Designing a nanobody against a bacterial SiaC family protein

The target is a SiaC family regulatory phosphoprotein domain-containing protein.

Target sequence: MNLFLIESSETTPQIRFDEEAHYLEIIGESYPENTAKFYNPLFDRITQYLATPGGKKLAVDLLLAYFNSSSLKVFMNLFDLLNEAAKKGAAIEVNWYFEAGNDLSQEYGLEFKEDLDALRFSVLQKEG

Starting nanobody, the first reference (both chains are numbered sequentially): DVQLVESGGGLVQAGGSLRLSCAASGFTISTQLMYWGRQAPGKGREWVSGIRGSIGATAYASSVKGRFTISRDNAKNTLYLQMNNLKPEDTALYYCVKNDDYFWDSLQQLNESAYWGQGTQVTVSS

The two are predicted to dock like this:
Amino acid sequence: MNLFLIESSETTPQIRFDEEAHYLEIIGESYPENTAKFYNPLFDRITQYLATPGGKKLAVDLLLAYFNSSSLKVFMNLFDLLNEAAKKGAAIEVNWYFEAGNDLSQEYGLEFKEDLDALRFSVLQKEG
Amino acid sequence: DVQLVESGGGLVQAGGSLRLSCAASGFTISTQLMYWGRQAPGKGREWVSGIRGSIGATAYASSVKGRFTISRDNAKNTLYLQMNNLKPEDTALYYCVKNDDYFWDSLQQLNESAYWGQGTQVTVSS
């Protein structure tokens, strides 16, 4: 089982990447003290995954109640990485969820979507 | 080791409601892709509703959207399907399904490597 798991903290989201199930989820709030230190291990793991034969598909769910500008750049870089893999034929879907009333998260999701030409990217209201 | 046991089916009049349960053992459902499928007499198997991930994201077949609600109780390791405003067309053997992956595209077709329960019969009379 190739499971990459980081539990949430007051300033960092939960990250769960199950490579055997082709599934990545990022849930919570993101304003880490050292953004690169927190996110680089995830990027390393995703890059390795995409280079394997099993890395031809991936489902990604994100639910971020709040995030700072350094995290915004991380998410842009993540989606660019996935968009490039999609251009090469990988079947990747990204679902950016926002809670009812979180207009800012919705607006950021729509802005991410505008810049992605190959990646399936959906901005969805989380029900319940 | 994986077991899925469906219950809660029965005979109900059109417009009625039923709640299906699926008790899972051998794994923890809390983050898995779980879904309900069904098979009507003389027809192929049809995907009905799914739930996945810690987020609990849900999806529904167009034929049941607005009438059915999928949910889970992680403490009881149990999946539910609340079925409201039932129609004769909903008559089927309903299956609880554990999927091997989390990919949403497989929710529109049943995954060949998924684990299946034995099913619970729902019969809706007119």

However plausible they look, all structures and binding effects here are computed, not measured.

1. What does G53Y do in the nanobody's CDR2, where glycine grazes the target's Y23 and E25? It is predicted to weaken binding, and the reference stays. The variant has no reliable docked position, perhaps because a ring cannot fit here.

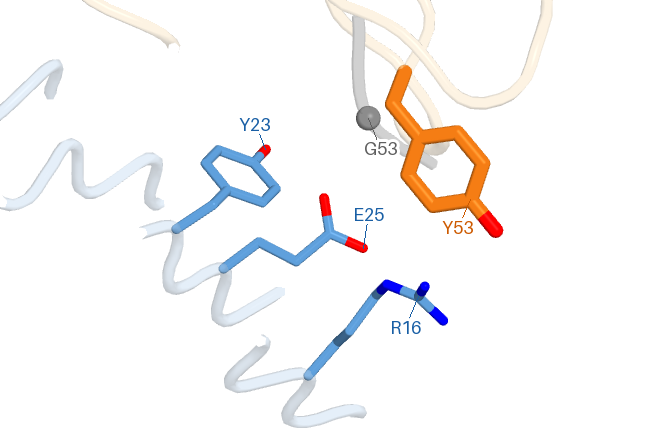
G53Y near target R16, Y23 and E25, with the old side chain gray, the new one orange and target residues blue. Here and below, any dashes link polar atoms that lie close in one sampled model; a bond that most other predictions lack is treated as absent in the text.

2. What about I55V, shortening a CDR2 side chain that rests against target I27, L63, Y97 and K126? Predicted binding is essentially unchanged, so isoleucine stays. Valine loses Y97 but keeps the others, apparently enough for this largely hydrophobic patch.

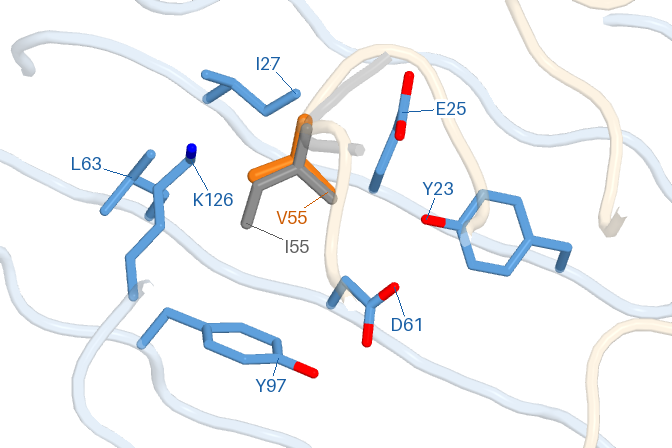
I55V with target I27, L63, Y97 and K126.

3. In CDR3, D105 forms a salt bridge with target R120 but lies near the like-charged target E93; how does D105L fare? Predicted binding holds level, and the reference stands. Leucine makes no lasting contact, so losing an attraction and a repulsion together may roughly cancel.

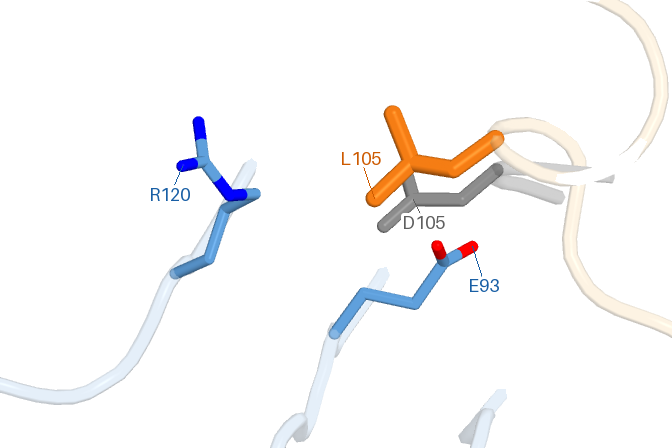
D105L with target E93 and R120.

4. What follows from T31D/R52M/T58D, when T31 in CDR1 hydrogen-bonds to target R16, and in CDR2, R52 pairs with target D61 and E93 while T58 brushes target E127? The result is a predicted loss, and the variant is dropped. No dependable complex emerges. Removing arginine's salt bridges is a plausible cause, though no substitution is tested alone.

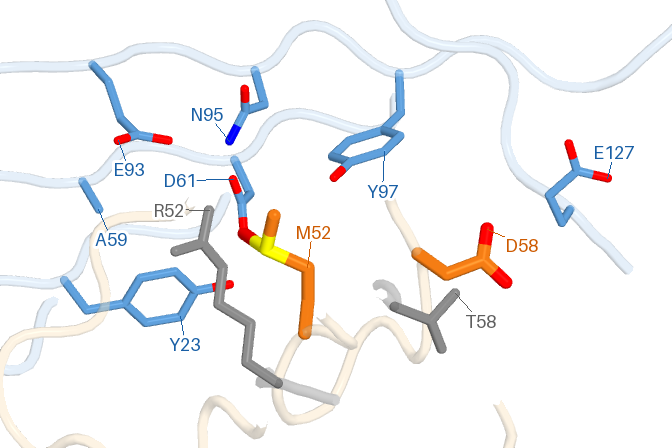
R52M/T58D with target D61, E93 and E127.

5. And T31S/S106G/E112G, which alters that same partner of target R16 and two CDR3 residues with no stable target contact? There is no clear predicted change, so the reference is retained. S31 still leans on R16 without the hydrogen bond, the glycines make no steady contact, and binder I55 loses target K126. The lost contacts seem dispensable here.

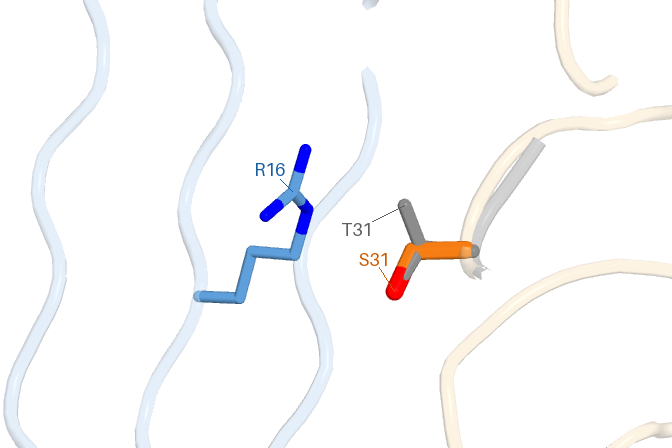
T31S with target R16.

6. How does F103R fare, replacing a CDR3 ring that lies against target K57, L58, A59, A91 and E93? It is predicted to strengthen binding and becomes the reference. Arginine only skims A91, so the contacts do not explain the gain. Possibly this partly charged surface suits a polar side chain.

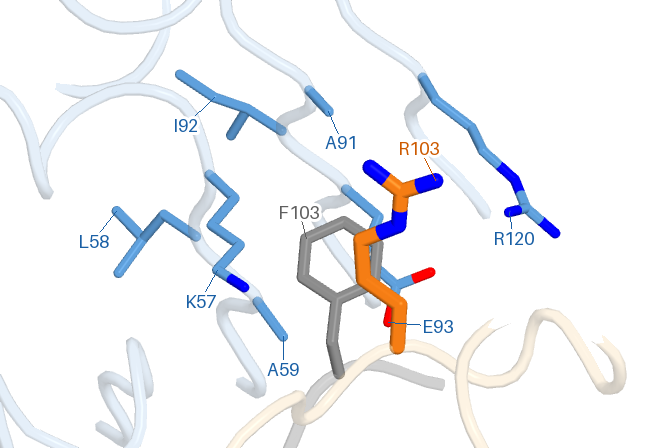
F103R with target K57, L58, A59, A91 and E93.

7. What happens with L110P, at a CDR3 position that has no regular contact with the target? A large loss is predicted, and leucine stays. The variant cannot be placed with confidence. Proline restricts the backbone and may disturb this version of the loop.

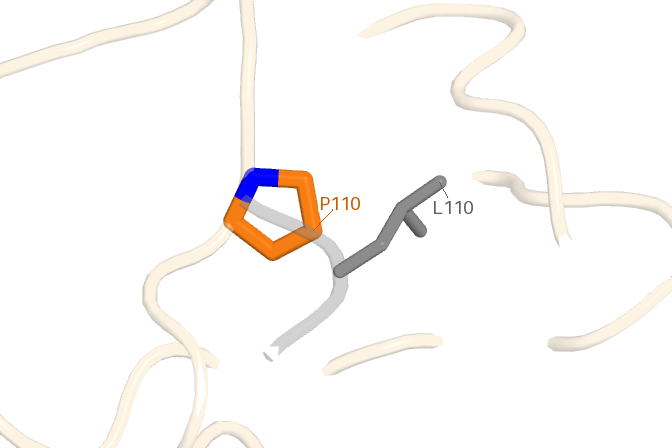
L110P laid onto the earlier design's pose, with no target residue close enough to draw.

8. What does G53R bring to the glycine's spot at the edge of target Y23 and E25? It is predicted to weaken binding sharply and is set aside. No convincing arrangement is found, although arginine could in principle pair with E25. As with tyrosine, bulk is the likely problem.

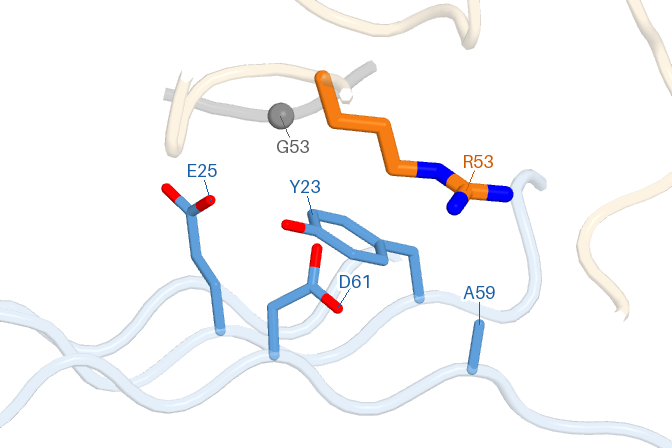
G53R with target Y23, E25, A59 and D61.

9. Where does T58L/R103Q/N111S lead, given that R103 just reaches target A91 and neither T58 nor N111 now holds a target contact? It gives a large predicted gain and becomes the reference. Binder L58 settles against target E127, while Q103 hydrogen-bonds to the backbone of target H22 and lies along target K57; S111 has no steady partner. Binder I55 also gains a backbone hydrogen bond to target E25 and contact with target D61. A neutral amide may suit K57's neighborhood better than another positive charge, but the credit cannot be divided.

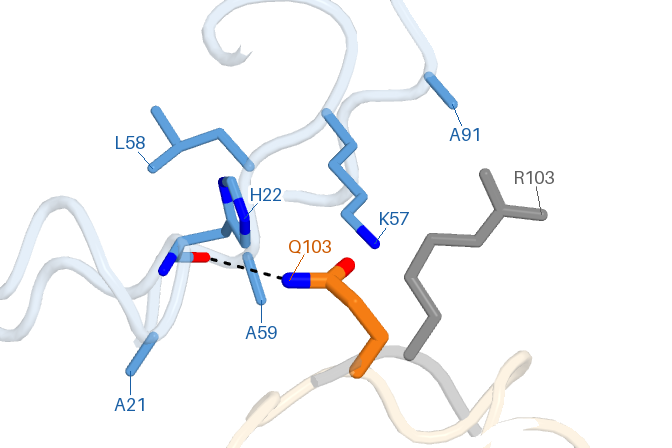
R103Q with target H22, K57 and A91.

10. What of Y102M, where the CDR3 tyrosine sits against target A21 and Y23 and shares a backbone-to-backbone hydrogen bond with A21? Predicted binding scarcely moves, and tyrosine is kept. Methionine preserves all these contacts, suggesting that the backbone and some nonpolar bulk matter more than the ring.

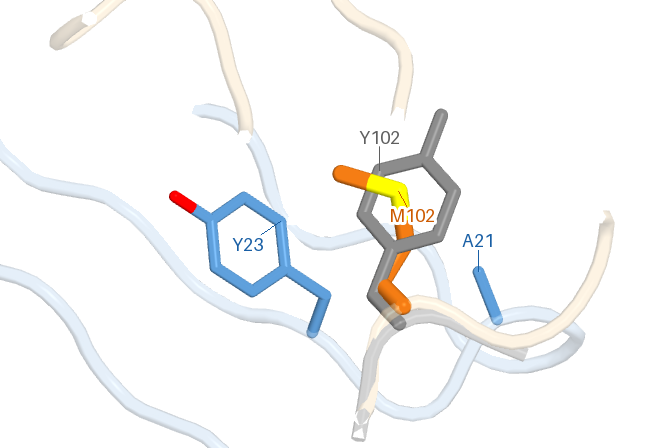
Y102M with target A21 and Y23.

11. Next door, D101 forms a salt bridge with target K57; what does D101I do? It makes little predicted difference, leaving the reference in place. Isoleucine only brushes target E20, A21, H22 and K57. The bridge may be worth little, as is common where water competes for the charges.

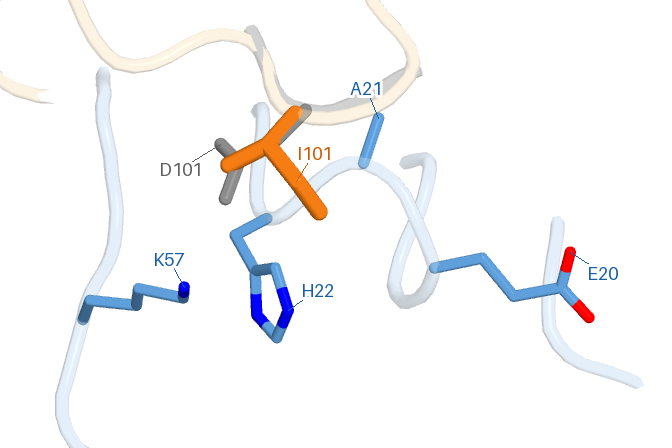
D101I with target E20, A21, H22 and K57.

12. How about T31V/D101T/W104F, with T31 resting on target R16, D101 paired with target K57, and W104 in CDR3 grazing target E93? The combination is predicted to weaken binding greatly and is discarded. Each new residue still touches the same partner, without the salt bridge, and binder Q103 gains hydrogen bonds to the backbone of target L58 and A91. However, binder R52 loses target Y23, and binder I55 loses its backbone hydrogen bonds with target E25 and K126. A loosened CDR2 may be responsible, though no single substitution can be blamed.

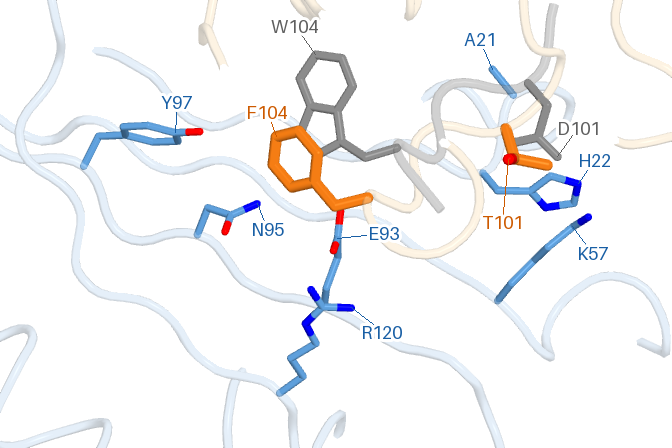
D101T/W104F with target K57 and E93.

13. What comes of L58K, where the binder's leucine lies against target E127? A loss is predicted, so leucine remains. Despite its opposite charge, lysine hardly meets E127, and binder I55 loses its backbone hydrogen bond with target K126. Nonpolar contact may steady this end of the target better than a flexible, charged side chain does.

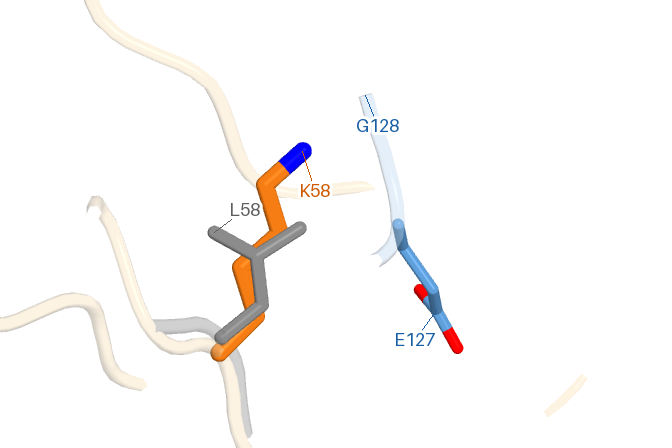
L58K with target E127 and G128.

14. How does G53Y behave in the current reference, where glycine still lightly touches target Y23 and E25? The predicted loss is large, and glycine stays. Again there is no trustworthy docking, consistent with too little room for a big side chain.

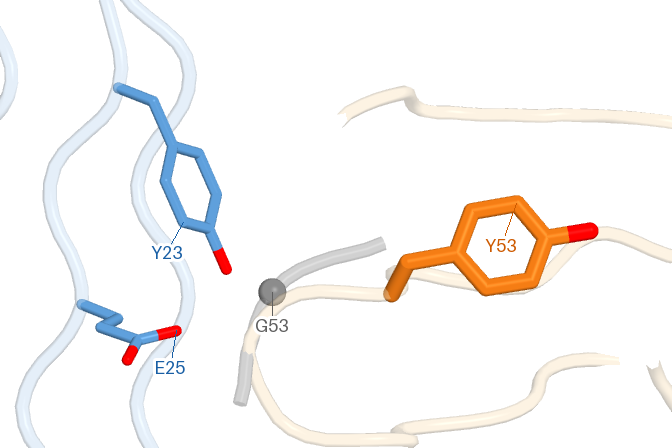
G53Y with target Y23 and E25.

15. And L110P in this reference, where leucine still has no lasting target contact? It brings a predicted gain and is carried forward. Proline has no steady partner either, so contacts do not explain the result. The background differs from that of variant 7 by T58L/R103Q/N111S, and the neighboring serine might let the loop accommodate proline.

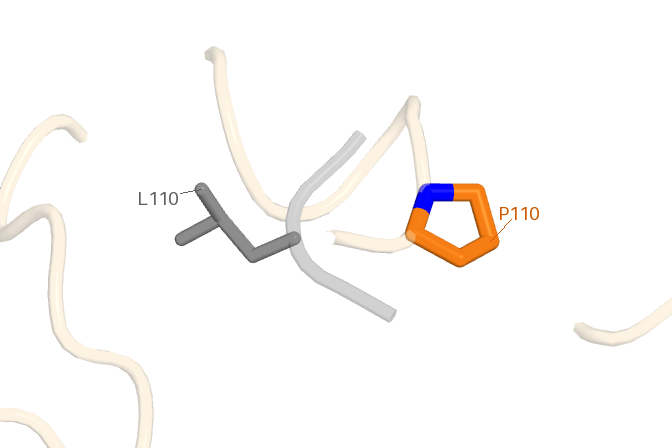
L110P, with no target residue near enough to be shown.

16. What does L33N do at a CDR1 position with no persistent target contact? It is predicted to weaken binding severely, and the reference is unchanged. Asparagine does not engage the target either, yet binder R52 loses target Y23, and the backbone hydrogen bonds from binder I55 to target E25 and binder Y102 to target A21 disappear. Leucine probably supports the binding loops from within.

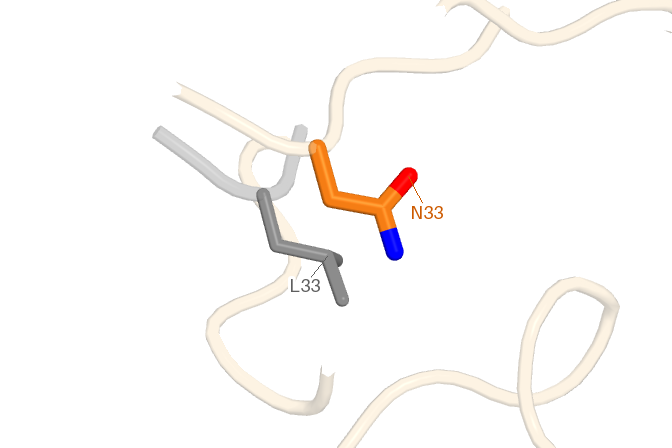
L33N, with no target residue within drawing range.

The best design is variant 15, which carries T58L/F103Q/L110P/N111S relative to the start. Its interface is confidently modelled, and it is predicted to bind much more strongly.

Final sequence: DVQLVESGGGLVQAGGSLRLSCAASGFTISTQLMYWGRQAPGKGREWVSGIRGSIGALAYASSVKGRFTISRDNAKNTLYLQMNNLKPEDTALYYCVKNDDYQWDSLQQPSESAYWGQGTQVTVSS

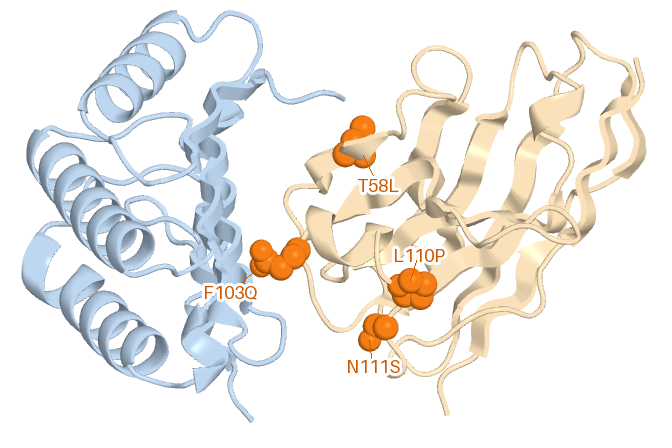
The final complex, with the target pale blue, the binder pale orange and side chains that differ from the start as orange spheres.

What does this target want from a binder? The predictions favor a closely fitted CDR2: positive R52 against target D61 and E93, S54 hydrogen-bonding to target Q14 and E25, and a branched hydrophobic residue at 55 over target I27 and L63. Binder A57 meets target Y97, although it and S54 were never varied. Leucine is preferred to lysine at binder position 58, even though its contact with target E127 is not evident in the final model.

In CDR3, the predictions favor tyrosine or methionine at 102, with its backbone bonded to target A21, and the best design places glutamine at 103 beside target H22 and K57. The salt bridges of binder D101 and D105 each appear optional. Away from the target, the models favor keeping binder L33 hydrophobic and accept proline at 110 only in the later background. They argue against bulky residues at binder position 53, and against changes that cost CDR2 its backbone hydrogen bonds.